# Minibinder edits against an aspartyl protease

Target aspartyl protease: MGHTWIDIEISNLEKTKVKKVSGLVDTGATLTAIPKKLAEELAIKIVATEQVQTGAGLIFIEKGNAIVAIGNKECLQTIGISDIIEKVLIGCVTLETLGIKVNPVTGKLEETPLILYNINYRQLMTRWK

Starting minibinder: EPVFIFEDREEARAFLRAARRIHDRYLDYYADRFDGRYSRQALRQMREDFREFERAFRRALNQ

The predicted pose of the binder on its target:
């Protein structure tokens, strides 16, 4: 049973705060999630709060906007922020946006020719809170 | 259909600046690594699509 850890870079939108961290790949998670302490260090604004059902009951997950980078690829992400996690969890949306997959046998990262990031510019929606 | 929620117009402008920078890097990354998959016509279309998005985003900022 293997765990896949990869080095990533997380920053606020202005890149005035940047952190290099190791993150655990969690292909069962949709969004990348980071500890609340790290979000505070990165000056990431909380723009939403969502209740999520867990095995331990309902919990609150905050959300913010960040830049996530793996190698020479980067993307804008809505990320989860939680005070109950100690590790960065790398979700499938981040990997898919960057055109990266985890080989299920070796646990290694492989590039794919995904173009989802640019194909859907017209479908990218913005809302004011 | 990703939806981004912003705290204020200042954050939205930062998002747009980051999006433009990342778009430019994306074109550089994928044009180099996937030679033959992105014709000059396709790359031109991707640039125009981003400009169209940027104009729409700026209109929304002004309302």

All structures and outcomes here were computed from models of the interface, not measured.

## The strand-side loop and the first helix

The edit E7L scored below the starting design, which remained the reference. Binder Glu7, in the loop after the strand, had rested against target Lys45, whereas leucine only grazed target Ile46, Val47, Arg127 and Trp128. Binder Phe4 also lost contact with target Leu124, and binder Phe6 with target Thr126 and Trp128, so a polar residue here may help keep the strand seated.

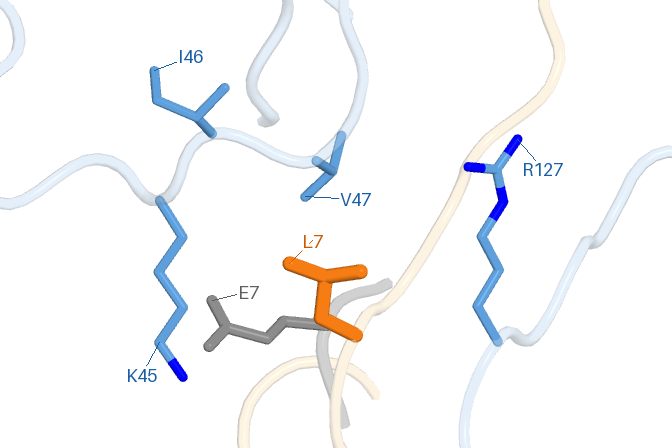
E7L, with the old side chain in gray, the new one in orange, and target Lys45, Ile46, Val47 and Arg127 in blue. Throughout, dashed lines are the polar contacts of just the one model drawn; a bond that most other predictions lack is treated as absent in the text.

With H23F, in the first helix, the modelled interface deteriorated. Histidine had lightly touched target Tyr117 and Tyr121, but phenylalanine found no lasting partner. A new contact between binder Met46 and target Leu116 evidently did not compensate.

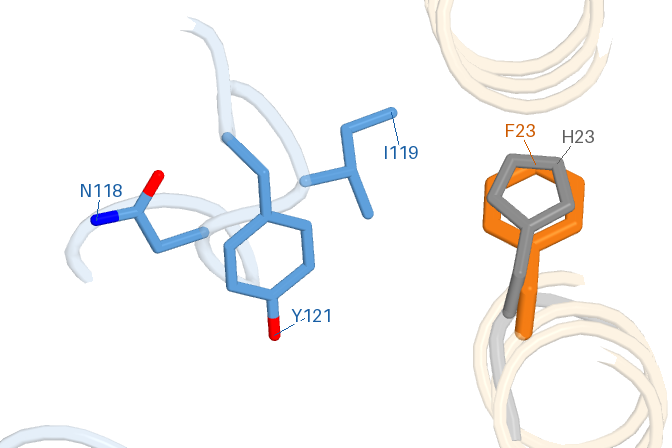
H23F near target Asn118, Ile119 and Tyr121.

The variant combining Y29L and E52D ranked level with the reference. Binder Tyr29 gave up only a glancing contact with target Asn72, and neither acid at position 52, in the second helix, engaged the target. Neither edit was kept.

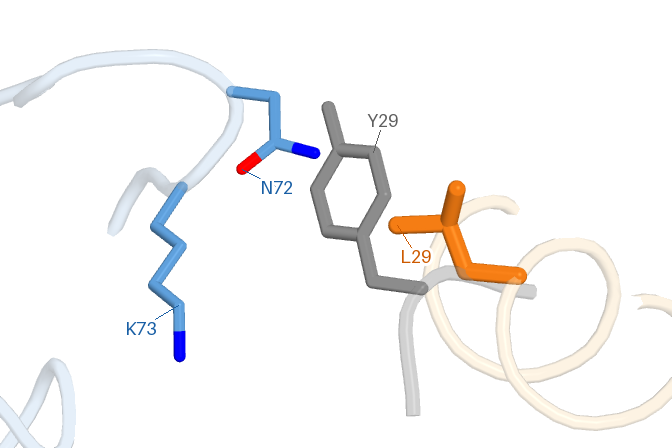
Y29L beside target Asn72 and Lys73.

Y26N had an essentially neutral predicted effect and was not adopted. The tyrosine ring had lain against target Tyr117, while the smaller asparagine just reached target Glu74. Binder Ile22 gained contact with target Ile67, and binder Glu11 lost its hydrogen bond to target Asn65. The ring appeared dispensable.

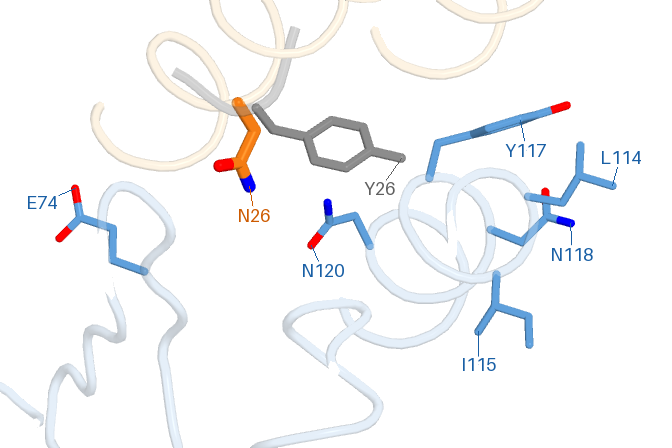
Y26N with nearby target residues, including Glu74, Leu114 and Tyr117.

I22V scored far below the reference. Binder Ile22 had nestled against target Glu74 and Cys75, and with valine the complex could not be modelled reliably. Valine is just one carbon smaller, which suggests that the helix depends on a close fit here.

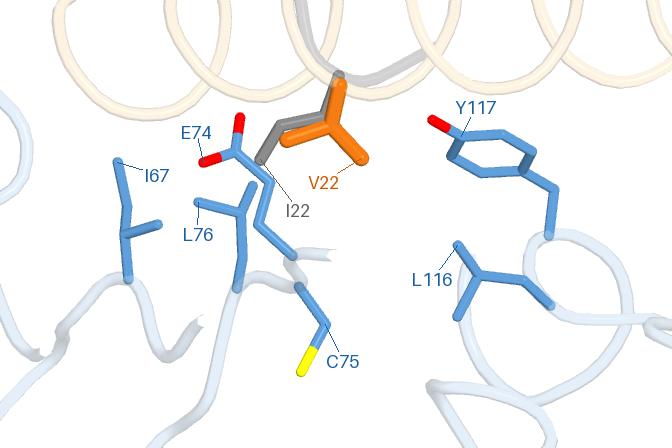
I22V among target residues including Ile67, Glu74, Cys75 and Leu76.

## The strand pairing

The predicted effect of F4D was strongly negative. Binder Phe4 had contacted target Gln77 and Leu124 while its backbone hydrogen-bonded to those of target Met125 and Arg127. The variant had no trustworthy placement. Aspartate removes a large nonpolar surface, is costly to bury and forms strands poorly, any of which could have undermined the pairing.

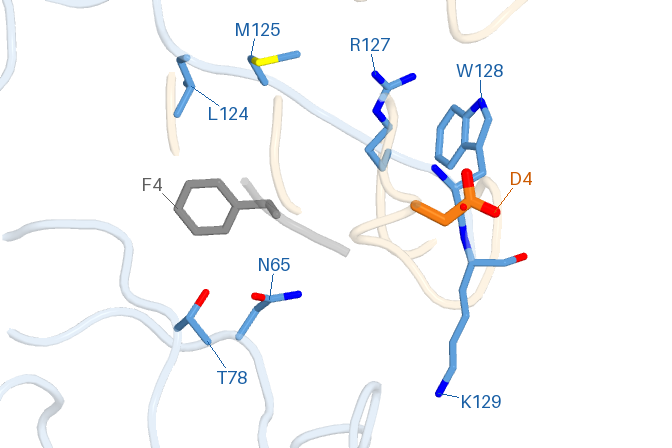
F4D laid onto the reference pose, with target residues including Leu124, Met125 and Arg127.

Together, V3I and E11S ranked far lower than the reference. On the strand, binder Val3 had leaned on target Met125 and Arg127. In the first helix, binder Glu11 had touched target Leu13 and hydrogen-bonded to target Asn65. No dependable arrangement emerged for the variant, and the effects of the bulkier isoleucine and shorter serine could not be separated.

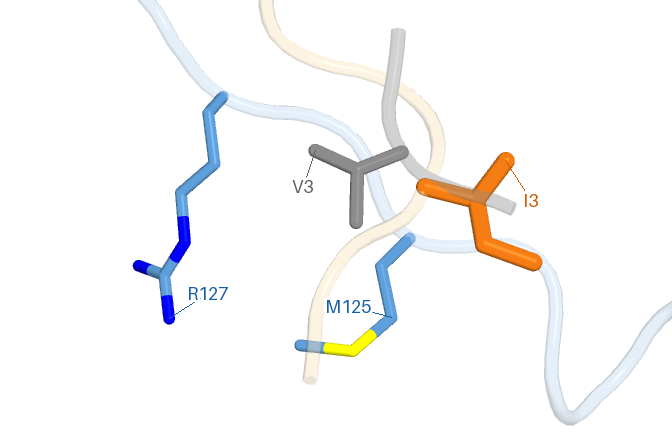
V3I laid onto the reference pose, beside target Met125 and Arg127.

## The second helix and the loops

M46N left the ranking about unchanged and was not carried forward. Methionine, in the second helix, had made no steady contact, and asparagine only skimmed target Leu116 and Tyr117. Binder Glu7 gained a salt bridge to target Lys129, and binder Tyr26 met target Leu114 and hydrogen-bonded to the backbone of target Leu116. Meanwhile, binder Phe4 parted from target Gln77. The added contacts brought no net advantage.

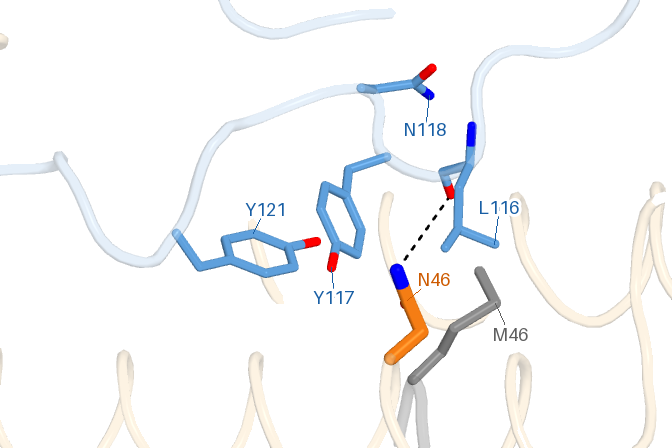
M46N near target Leu116, Tyr117, Asn118 and Tyr121.

P2Y, just before the strand, scored on a par with the reference, so proline stayed. Proline had only brushed target Gln123, Leu124 and Met125. Tyrosine settled against target Val93 and Leu124 and formed a backbone hydrogen bond with target Met125. The contacts do not explain why this failed to help.

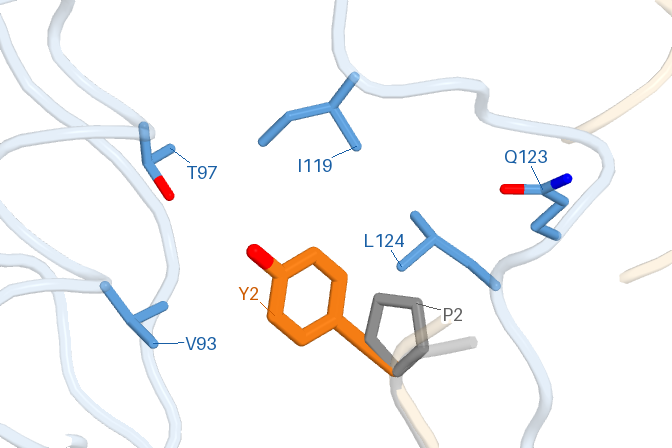
P2Y with target residues including Val93, Gln123 and Leu124.

The variant carrying F34I and F50L underperformed in silico. Binder Phe34, in a loop, had met target Pro113, and binder Phe50, in the second helix, had met target Tyr121. Neither smaller replacement held a contact. The reach of an aromatic ring probably mattered at one or both sites.

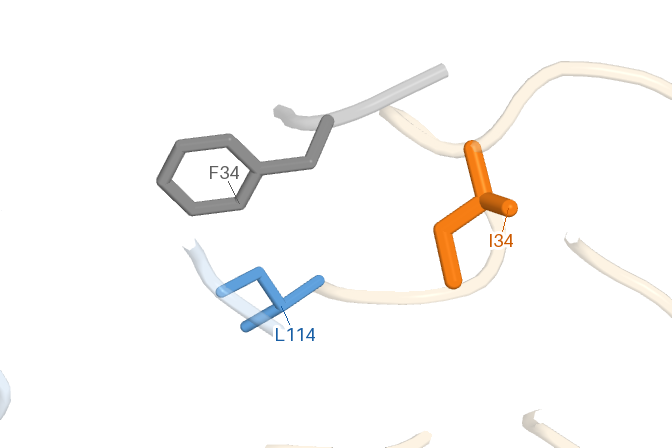
F34I near target Leu114, with the old binder laid onto the new pose.

E7Q made no appreciable difference to the ranking and was not retained. Glutamine lay against target Lys45 just as glutamate had. Alongside the leucine variant, this suggested that binder position 7 benefits from a long polar side chain but does not need a negative charge.

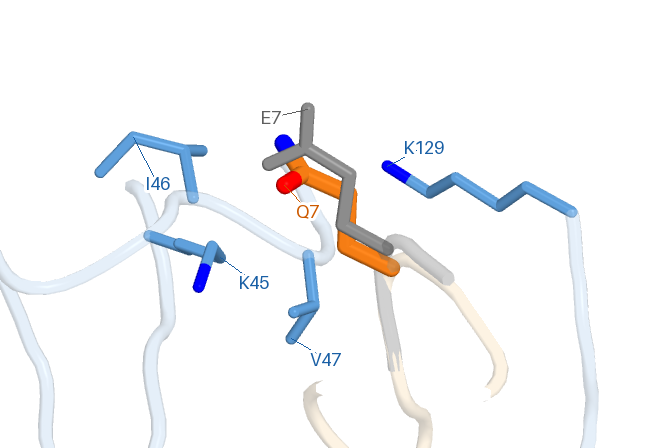
E7Q beside target Lys45, Ile46, Val47 and Lys129.

## Packing along the first helix and strand

With I22H and Y26L, the modelled interface deteriorated sharply. Binder Ile22 had fitted against target Glu74 and Cys75, and binder Tyr26 against target Tyr117, but the variant could not be placed with confidence. Since position 26 had tolerated asparagine while position 22 had not tolerated valine, the polar histidine ring was the likelier cause, although neither edit was tested alone.

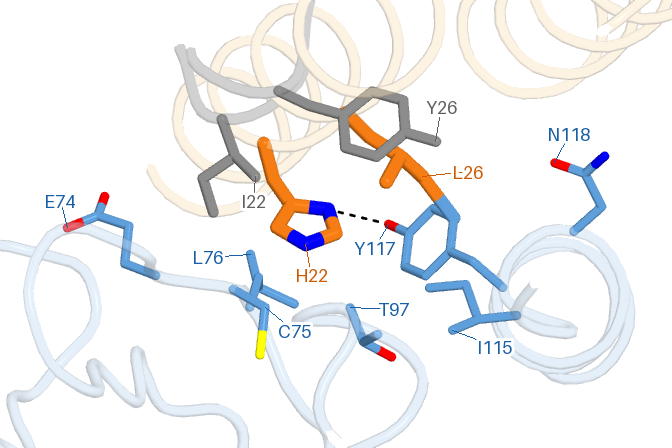
I22H and Y26L with target residues including Glu74, Cys75, Leu76 and Tyr117.

F4Y ranked lower than the reference. Tyrosine kept contact with target Leu124 and exchanged target Gln77 for Gln123, but the backbone hydrogen bonds to target Met125 and Arg127 disappeared. Binder Glu7 gained a salt bridge to target Lys129. Accommodating the added hydroxyl may have pulled the strand out of its pairing, and as with aspartate, extra polarity seemed unwelcome.

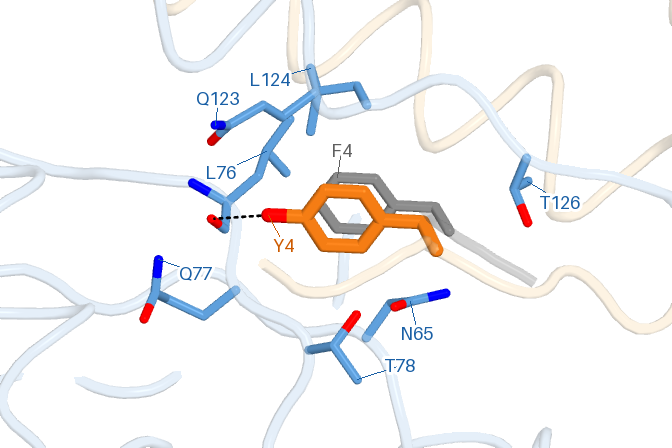
F4Y among target residues including Gln77, Gln123 and Leu124.

The predicted effect of I5A was negative. Alanine preserved the strand's backbone hydrogen bond to target Asn65 and its contact with target Val47, but no longer reached target Lys129. Isoleucine's greater nonpolar surface and its preference for strands may both have contributed.

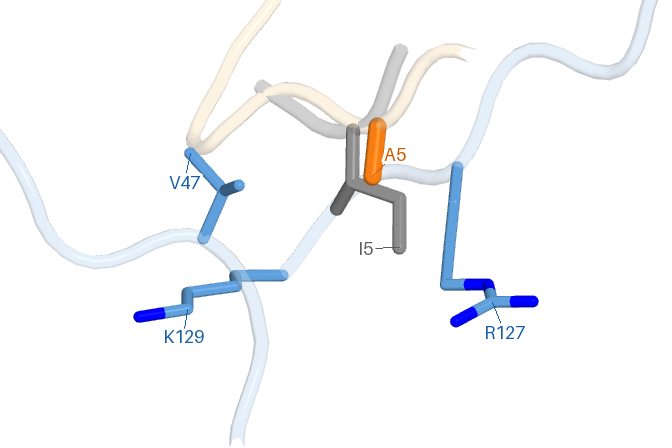
I5A beside target Val47, Arg127 and Lys129.

The variant with V3E and Y26R outperformed in silico and became the reference, carrying both edits forward. Binder Val3 had sat against target Met125 and Arg127, whereas glutamate made only faint contact with target Thr78 and Met125. Binder Arg26 traded tyrosine's contact with target Tyr117 for light touches on target Thr97, Leu114 and Tyr121. These looser contacts do not explain the gain, and neither edit can be credited alone.

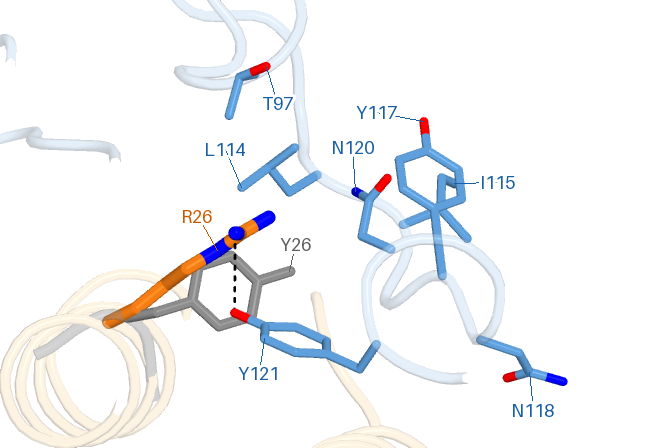
Y26R with target residues including Thr97, Leu114, Tyr117 and Tyr121.

## Around target Leu13 and Trp128

E11L with E52V scored below the new reference. Binder Glu11 had contacted target Leu13 and hydrogen-bonded to target Asn65, while leucine met target Lys45 and Trp128 in a shifted pose. Binder position 52 stayed out of contact. Binder Phe15 and Ile22 picked up contacts, but binder Phe4 lost target Gln77, and binder Ile5 lost target Val47 and its hydrogen bond to target Asn65. The leucine plausibly drove the shift, though it was not tested separately.

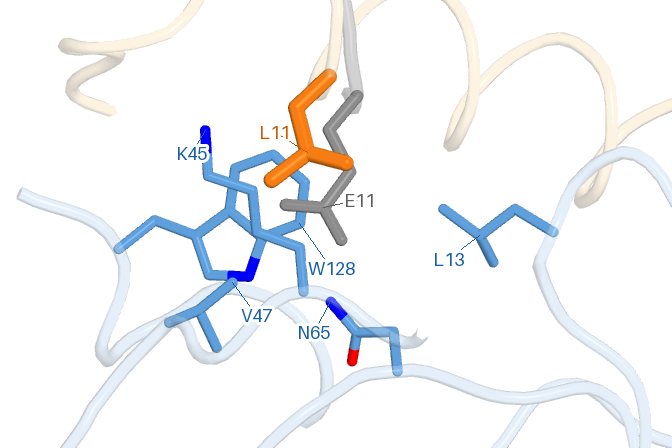
E11L near target Leu13, Lys45, Val47, Asn65 and Trp128.

With F15Y, in the first helix, the modelled interface improved, and this variant became the reference. Tyrosine lay against target Leu13 and Leu76, as phenylalanine had. Binder Pro2 gained a backbone hydrogen bond with target Met125, while binder Phe4 lost target Gln77 and binder Phe6 and Phe57 lost target Thr126. The hydroxyl had no evident hydrogen-bond partner, so the benefit may have come indirectly, through extended strand pairing.

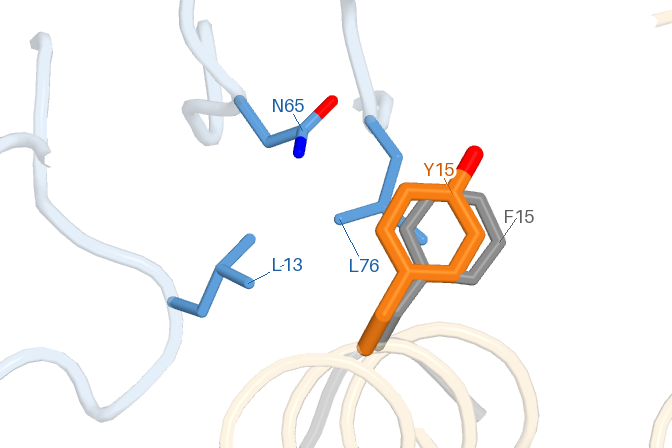
F15Y beside target Leu13, Asn65 and Leu76.

The combination of E1H and F6M ranked far lower than that reference. Binder Glu1 had contacted target Gln123, whereas histidine merely grazed target Arg127. At binder position 6, methionine kept contact with target Trp128 but lost target Asn65 and the backbone hydrogen bonds to target Arg127 and Lys129. The binder shifted, bringing its Phe4 onto target Val47 and Ala48 and its Ile5 onto target Trp128. Binder Pro2 lost its bond to target Met125, and binder Glu3 lost a salt bridge that it made with target Arg127 in the reference. Disrupted strand pairing probably explained the drop, but either edit could have contributed.

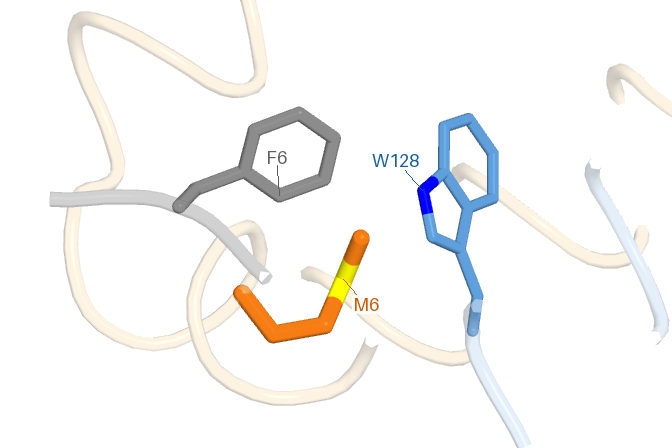
F6M near target Trp128, with the old binder laid onto the new pose.

## The whole interface

The best design carried V3E, F15Y and Y26R. It scored far above the start, and its interface was predicted with confidence.

Final minibinder: EPEFIFEDREEARAYLRAARRIHDRRLDYYADRFDGRYSRQALRQMREDFREFERAFRRALNQ

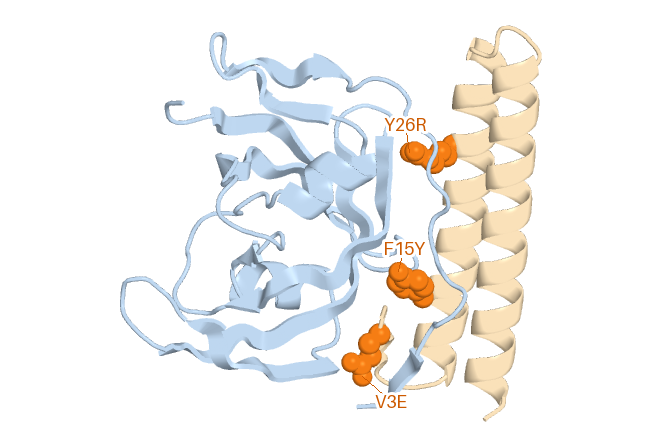
The final complex, with the target in pale blue, the binder in pale orange and the side chains changed by V3E, F15Y and Y26R as orange spheres.

Against this target, the predictions favored a binder strand whose backbone, at positions 2, 4 and 6, paired with target Met125, Arg127 and Lys129. They preferred phenylalanine at binder position 4 and a bulky aliphatic residue at position 5, and probably a ring at position 6. Long polar side chains suited binder position 7 and, less certainly, position 11. Binder Glu3 and Arg26 were favored as a pair.

In the first helix, the preferred residues were Tyr15, against target Leu13 and Leu76, and Ile22, against target Glu74, Cys75 and Leu76. Binder Arg21 and Arg25 formed salt bridges with target Glu74, and binder Phe53 and Phe57 covered target Leu124, though no edit tested these positions.

The predictions argued against polar replacements at binder position 4, smaller side chains at 5 or 22, leucine at 7, phenylalanine at 23, and removing the rings at 34 and 50 together. They favored preserving the strand pairing and the fit of binder Ile22 over simply adding contacts.